# A nanobody interface with a YfiR family protein

An arginine on a helix of the target, a YfiR family protein from Marinilabiliaceae, lies between several side chains of the starting nanobody, pairing with two aspartates and resting against a leucine and a tyrosine. All structures and effects described here come from computational prediction, and none is measured.

Target sequence, possibly one domain of the protein: MLQKQLLIFLLGLVSFGTAAQEENYISLYLFNFTRYIEWPEERRSGNFVIEVLGHTSVYEKLKEITAGKKVGNQPIIVRNYMSASEVQSPHIMFVGHWQSRQMPEVLEKLEGKSVLLVTEKEGMIEQGAVINFVIRGGKISFEYSKANAEKRNLSVSARLEQMGTSK

Starting binder sequence: QVQLVESGGGVVQPGRSLRLSCAASGFTLSDNDMGWYRQAPGKQRELVASIDSFFPFIYYADSVKGRFTISRDNSKNTMYLQMNSLKPEDTAVYYCAKLRENDFYNTADVWGQGTQVTVSS

Backbone model:
């Protein structure tokens, strides 16, 4: 309830004038993508893991909004690091804008894994991201690749497909 | 006592319009993901349209996009489905539903009893 009401005040077609509001949107989107994406059966036990490469303010907000929450029966764990060498086996991998240069190592570490790979820099869908945030004029949207989701064995609802720009 | 009550169904000729209503009680409609489903004879129930409580986004199934409009009136705690240019294939029982929150499956946890829409000459 509080999270949804906060989002309603922060999300809209009206421009928001600070980078801090962008981190709030990104964090809320990352958490709420779980409502529209199904991981394979072997990924549905234990913790639900979100890893954030860079972008410590997204990490901090994401930790706040996911505290004590679950995806299905899986408690949510959020990790943050600055080097792709620390990538493990998350359910969601977010690559911060300033760490996009590390994308080749992220892709290598996540090869063959059922991971929602999310980025925030132009061109990343073509490199293998499933979702790429686009922020222009204080408005947030995202690009989505069905092909990249299928390669990672992720099932994506038609509702999410209509929210993003298909690539 | 969470409850959804549909109304506005009926028998109409092809090309005509109907407006369905879904009155919610026991919860705040605007705080929840809400959807309209339909079930034609011999078919599985399908999501026709939904309003997301988190994303500022409305979903429509391809078969109804451009013809149907989902909306809500928060002061009346009521959701609507405006159905224009109705076709015989729109014939179904229409259900409003409260979708589960923060569950990957996006399954409904509350259903209305349904309202019949029949499109025939």
């Amino acid at each position: 309830m509080l999270q949804k009401q906060l989002l309603i005040f922060l999300l809209g077609l009206v421009s928001f004038g600070t980078a801090a509001q962008e981190e709030n949107y990104i964090s809320l989107y990352l958490f709420n993508f779980t409502r529209y994406i199904e991981w394979p059966e072997e990924r549905r036990s234990g913790n639900f893991v979100i890893e954030v490469l860079g972008h410590t303010s997204v990490y901090e907000k994401l930790k706040e909004i996911t505290a004590g929450k679950k995806v299905g029966n899986q408690p949510i764990i959020v990790r943050n690091y600055m080097s792709a060498s620390e990538v493990q086996s998350p359910h969601i991998m977010f690559v911060g804008h300033w760490q996009s240069r590390q994308m080749p190592e992220v892709l290598e570490k996540l090869e063959g894994k059922s991971v929602l790979l999310v980025t925030e820099k132009e061109g990343m869908i073509e490199q293998g991201a499933v979702i790429n945030f686009v922020i222009r004029g204080g408005k947030i949207s995202f690009e989505y690749s069905k092909a990249n989701a299928e390669k990672r064995n992720l099932s994506v609802s038609a509702r999410l497909e209509q929210m993003g720009t298909s690539k | 006592q969470v409850q959804l009550v549909e109304s506005g169904g009926g028998v109409v000729q092809p090309g005509r319009s109907l407006r369905l209503s879904c009155a919610a009680s026991g919860f705040t409609l605007s705080d929840n993901d809400m959807g309209w489903y339909r079930q034609a004879p011999g078919k599985q129930r399908e999501l026709v349209a939904s309003i997301d409580s988190f994303f500022p986004f409305i979903y429509y199934a391809d078969s109804v996009k451009g013809r149907f409009t989902i909306s809500r009136d928060n002061s009346k705690n009521t959701m609507y489905l405006q159905m224009n240019s109705l076709k015989p294939e729109d014939t179904a029982v229409y259900y409003c539903a409260k979708l589960r929150e923060n569950d990957f499956y996006n399954t409904a946890d509350v259903w209305g009893q349904g309202t019949q829409v029949t499109v025939s000459s």

Numbering is sequential along each chain and follows no antibody scheme. The arginine is target R159, and both it and target R35 form salt bridges with binder D33 and D52. Binder F54, F55, F57 and Y59, in CDR2, cover helical target residues from L28 to Y36 and from A158 to M163. In CDR3, binder F104 lies against target Y36, I37 and E38.

## CDR3 and CDR2 near target R35

Trial 1 makes E101F in CDR3, where the glutamate has no lasting contact with the target. Carrying this replacement, the binder is predicted to attach about as firmly as before, and the starting design is kept. The new ring meets target F31 and R35, but the added contact brings no evident benefit.

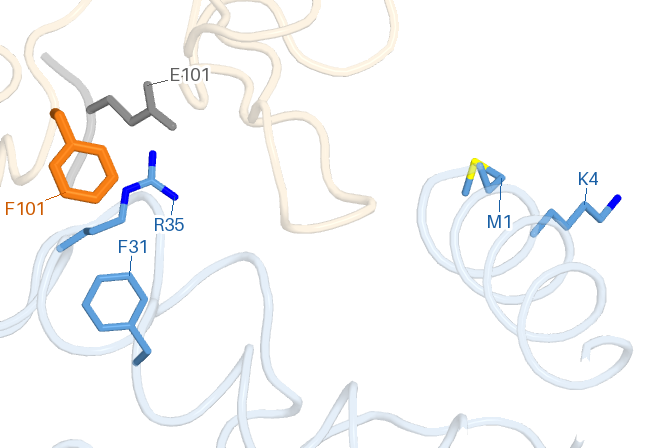
Binder E101F near target F31 and R35, with the old side chain gray, the new one orange and target residues blue. Each close-up shows one of several predicted models, with close polar atoms joined by dashes; the discussion ignores those that don't recur across predictions.

Trial 2 combines F54Y+E101W. Binder F54 rests on target L28, Y29 and N32, while E101 has no steady partner. The prediction is essentially no change from the best design so far. Binder W101 lies against target F31 and R35, with a backbone hydrogen bond to the latter, and binder N102 and D103 gain hydrogen bonds to target T34 and S157. Binder Y54 only grazes the target, so gains in CDR3 may offset a loss in CDR2.

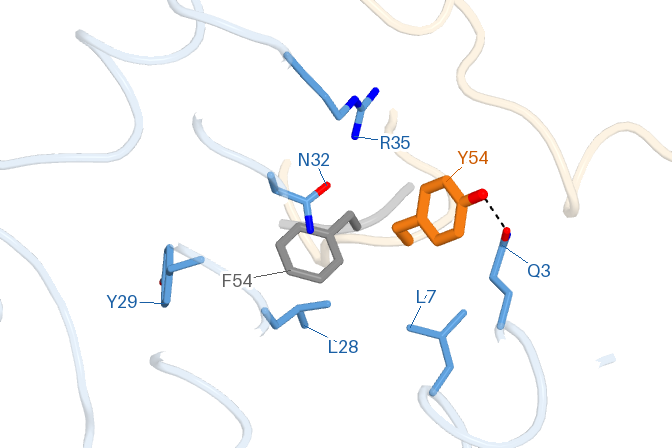
Binder F54Y beside target L28, Y29, N32 and R35.

## The aspartates of CDR1 and CDR2

Trial 3 makes D31Y+S50G. Binder D31 in CDR1 touches target M1, and binder S50 in CDR2 just reaches target R159. Modeling suggests that the binder loses affinity. It can no longer be placed reliably, so contacts offer no explanation. Either a bulky ring at position 31 or a more flexible backbone at position 50 could be responsible.

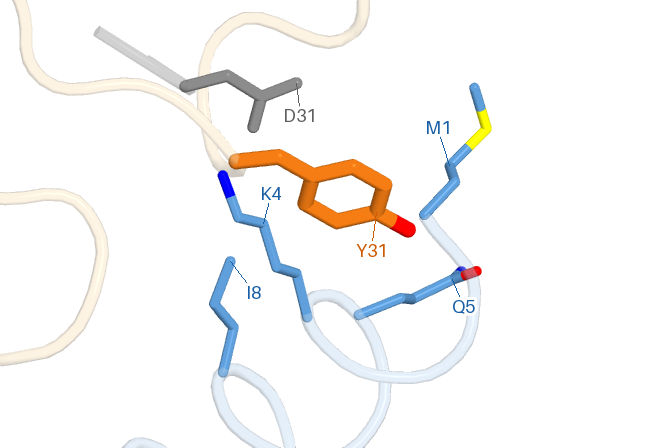
Binder D31Y with target M1, K4, Q5 and I8.

Trial 4 introduces D52W+Y59H. Binder D52 bridges both target arginines and hydrogen bonds to target Y36, while binder Y59 covers target A158, R159 and Q162. With this pair, predicted binding gets worse, and no dependable pose emerges. Exchanging a small acid between two arginines for a large neutral ring is a likely cause, although neither replacement is tested alone.

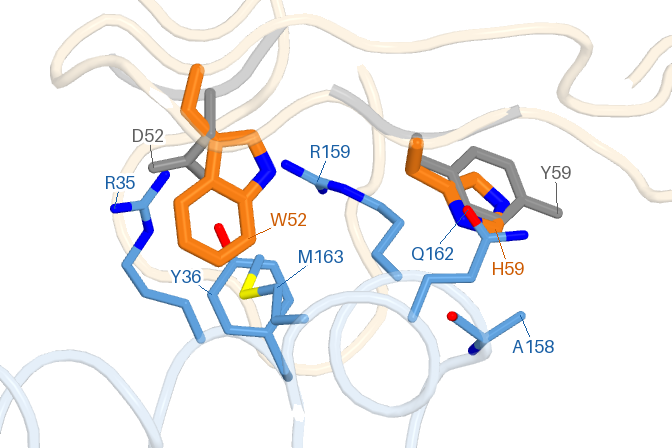
Binder D52W+Y59H, laid onto the earlier design's pose, with target R35, Y36, A158, R159 and Q162.

Trial 5 applies D33Q to the other aspartate that pairs with target R35 and R159. The binder is expected to hold on with about equal firmness. Its pose shifts, and binder Q33 keeps hold of target R35 through a hydrogen bond. Binder E101 gains a salt bridge to target K69 and binder N102 reaches target T34 and V71, while binder F57 and Y59 leave target Q162. The new contacts may compensate for the missing charge.

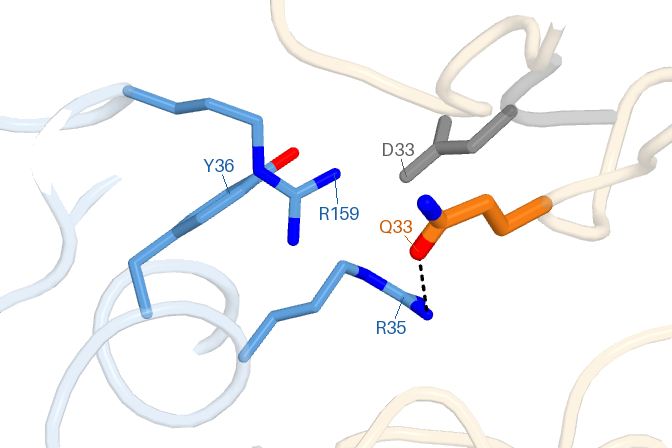
Binder D33Q among target R35, Y36 and R159.

## Loop positions around the central contacts

Trial 6 makes N106P in CDR3, where the asparagine brushes target R159. The computed result is a regression from the best design so far, with no well-defined bound position. Proline restricts the backbone and removes its amide hydrogen, which may disturb the shape of the loop.

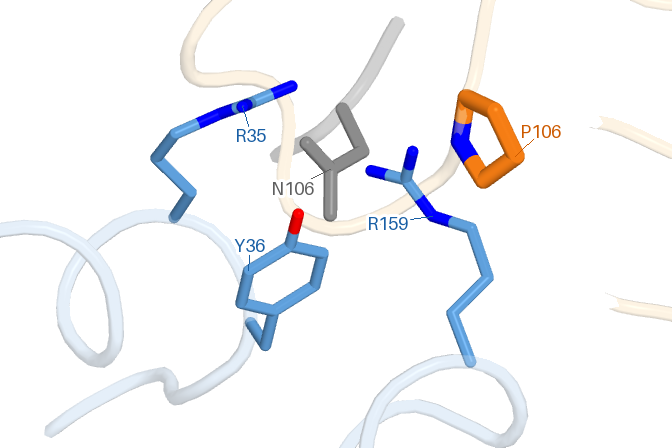
Binder N106P near target R35, Y36 and R159.

Trial 7 combines F54L+Y105W. Binder F54 sits against target L28, Y29 and N32, and binder Y105 lightly touches target E38. Modeling indicates a loss of affinity and leaves the binder's placement uncertain. Leucine may cover the helix less well, or tryptophan may crowd CDR3, but the trial cannot separate these effects.

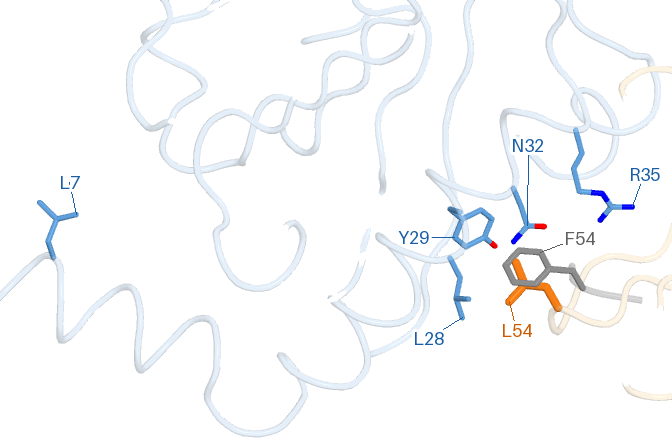
Binder F54L beside target L28, Y29 and N32.

Trial 8 makes D31F+F54Y, changing the binder's contacts with target M1 and with target L28, Y29 and N32. Here predicted binding worsens, and the complex has no reliable geometry. F54Y is tolerated in trial 2, whereas both variants with an aromatic residue at binder position 31 lose ground. That casts suspicion on D31F without isolating it.

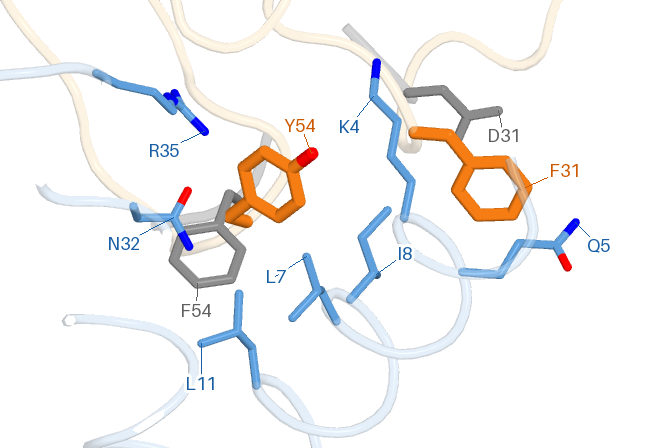
Binder D31F+F54Y with target K4, Q5, I8, N32 and R35.

Trial 9 tests N106Q, at the binder asparagine that skims target R159. With glutamine, the binder is predicted to attach just about as firmly. The longer amide makes fuller contact with that arginine, to no clear advantage. Set beside trial 6, this suggests that the position accepts a similar polar residue more readily than a constrained backbone.

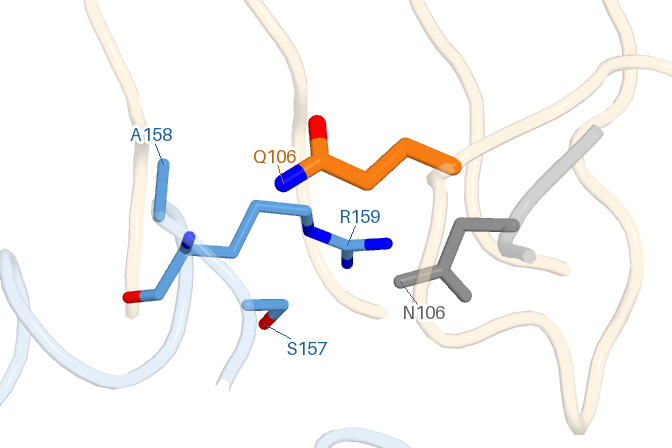
Binder N106Q with target S157, A158 and R159, the old binder laid onto the new pose.

## The CDR2 tip and the CDR3 aromatic residues

Trial 10 makes P56L in CDR2, where the proline has only marginal contact with target Y29. The prediction is a step down from the best design so far, and no trustworthy pose is found. Since the proline touches so little, its role may be to shape the turn that presents binder F55 and F57.

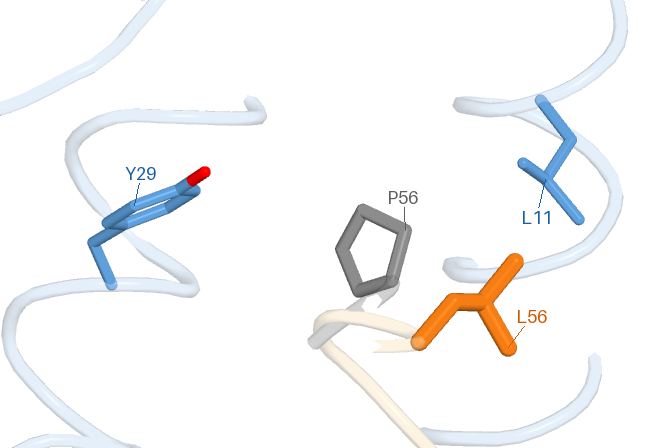
Binder P56L near target L11 and Y29.

Trial 11 combines F55I+Y59E. Binder F55 nestles among target Y29, N32, F33, Y36 and M163, and binder Y59 lies over target A158, R159 and Q162. Modeling suggests that the binder retains its affinity. In a shifted pose, binder I55 touches only target M163, which binder F57 releases, and binder E59 forms a salt bridge with target R159. That charge pair, with a new hydrogen bond from binder N102 to target T34, may balance the lost packing.

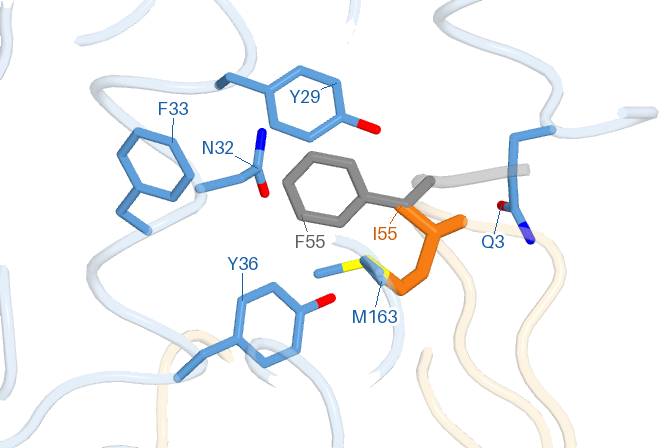
Binder F55I among target Y29, N32, F33, Y36 and M163.

Trial 12, still built on the starting design, makes F55R+Y105F. Binder F55 occupies the largely nonpolar patch around target Y29 and M163, and binder Y105 grazes target E38. Computed binding gets worse, with no settled pose. A positive charge probably suits this patch poorly, especially near the target arginines, although the lost tyrosine hydroxyl could also matter.

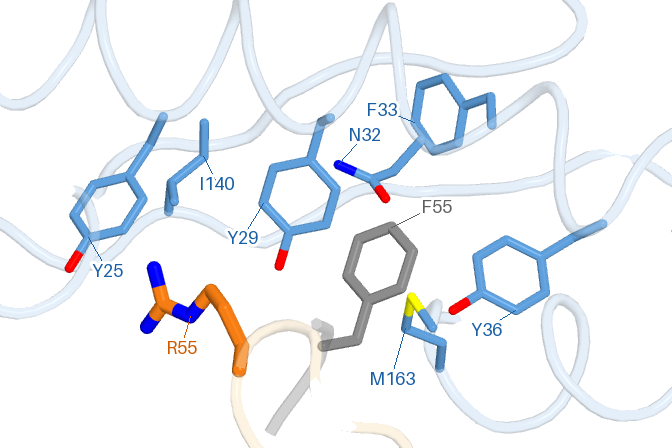
Binder F55R with target Y29, N32, F33, Y36 and M163.

Trial 13 introduces F55L+F104Y. Binder F55 fills the same patch, and binder F104 rests on target Y36, I37 and E38. The pair is a predicted improvement and is carried forward as the best design so far.

Binder L55 keeps contact with target Y29 and M163. Binder Y104 takes up a different site, among target W39, R44, F48, V71 and Q74, and hydrogen bonds to Q74. Backbone hydrogen bonds also form between binder N102 and target G72, and between binder Y105 and target T34. Tyrosine plausibly suits this site because its ring can lie against nonpolar side chains while its hydroxyl takes a polar partner. The share of the gain due to each replacement is unknown.

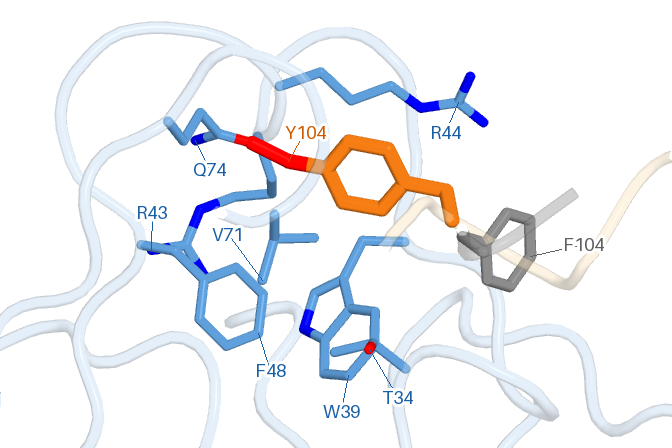
Binder F104Y with target W39, R44, F48, V71 and Q74.

## Contacts along the target helix from Y29 to R35

Trial 14 adds S53K to the design carrying F55L+F104Y. This CDR2 serine just reaches target R35. With lysine, the binder is expected to attach less firmly, and the replacement is dropped. Binder K53 finds no steady partner, and binder Y104 slips from target R44 and V71 toward Y36, I37 and E38. The backbone bond to target G72 is also lost. Repulsion between the lysine and target R35 is one plausible cause.

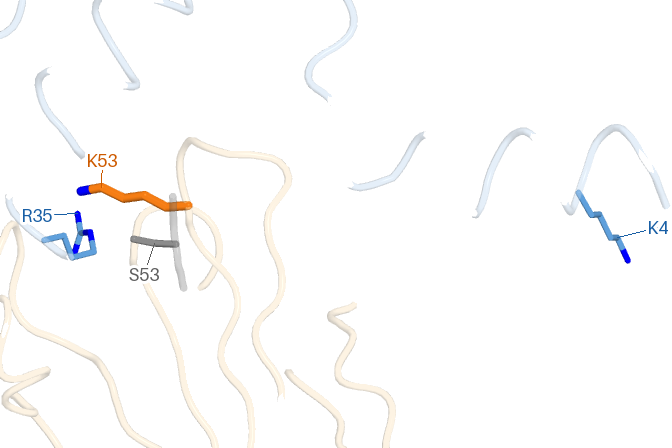
Binder S53K near target K4 and R35.

Trial 15 repeats E101F on the best design so far, in which the glutamate now forms a salt bridge with target R35. Modeling suggests that affinity is retained, and the glutamate stays. Binder F101 lies against target F31 and R35 and makes a backbone hydrogen bond to R35, which also regains its salt bridge with binder D52.

The hydrogen bonds to target G72 and Q74 disappear, and binder Y104 trades target R44 for I37 and E38, so gains and losses seem to cancel. Because the G72 and R44 contacts are lost here without penalty, their loss alone is unlikely to explain trial 14.

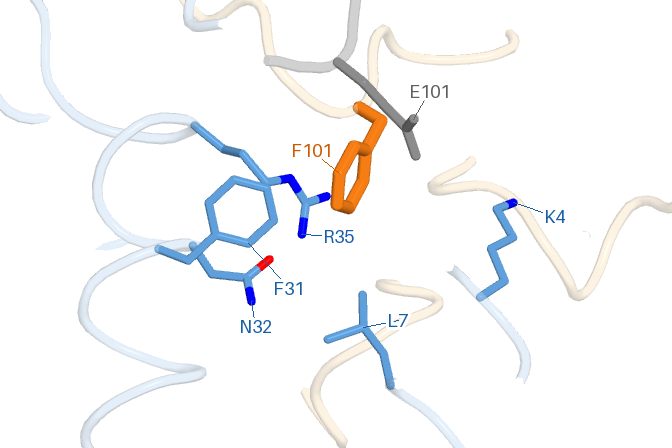
Binder E101F beside target F31, N32 and R35.

Trial 16 makes L55I, where the binder leucine touches target Y29 and M163. With this replacement, predicted binding gets much better, and it is kept. Binder I55 holds both contacts and adds target N32. Isoleucine is the same size as leucine but branches nearer the backbone, so it may fit the helix more closely or steady the loop. The added contact alone hardly explains so large an effect. Isoleucine brings no net gain in trial 11, alongside binder E59 and F104, so its value may depend on the rest of the interface.

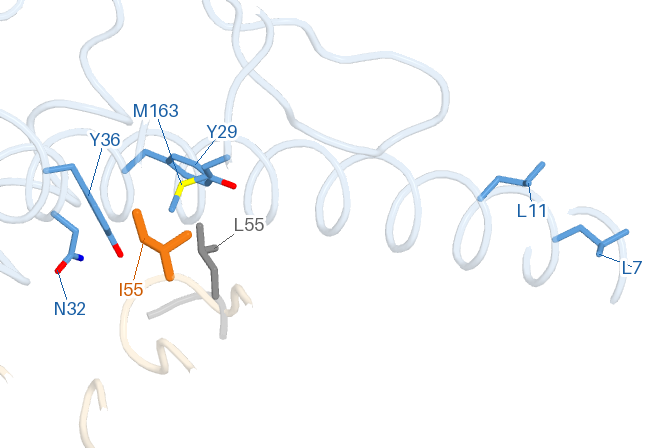
Binder L55I among target Y29, N32, Y36 and M163.

## The whole interface

The best design overall carries F55I+F104Y. It is predicted to bind far better than the starting design, with moderate confidence in the modeled interface.

Final binder sequence: QVQLVESGGGVVQPGRSLRLSCAASGFTLSDNDMGWYRQAPGKQRELVASIDSFIPFIYYADSVKGRFTISRDNSKNTMYLQMNSLKPEDTAVYYCAKLRENDYYNTADVWGQGTQVTVSS

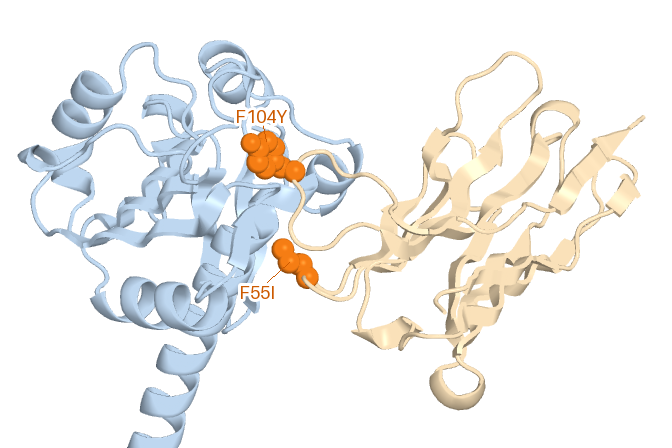
The final complex, with the target pale blue, the binder pale orange and the side chains of F55I+F104Y as orange spheres.

The predictions favor a binder that meets target R35 and R159 with acidic side chains. Binder D33 pairs with both, although glutamine is tolerated there, and binder D52 engages target R159 and Y36. Around them, binder F54 rests on target R35, framework L47 on target R159, and binder F57 and Y59 on the helix bearing target Q162 and M163.

At binder position 55, the predictions favor a nonpolar side chain against target Y29, N32 and M163, with isoleucine well ahead of leucine. In combination with it, they favor tyrosine at binder position 104, reaching target W39, F48 and V71 and hydrogen bonding to Q74.

They argue against lysine at binder position 53, leucine in place of P56 and proline at position 106. Aromatic residues at position 31, tryptophan at 52 and arginine at 55 are also suspect, though only on the evidence of paired replacements. Aromatic bulk at binder position 101 adds contact but no predicted affinity.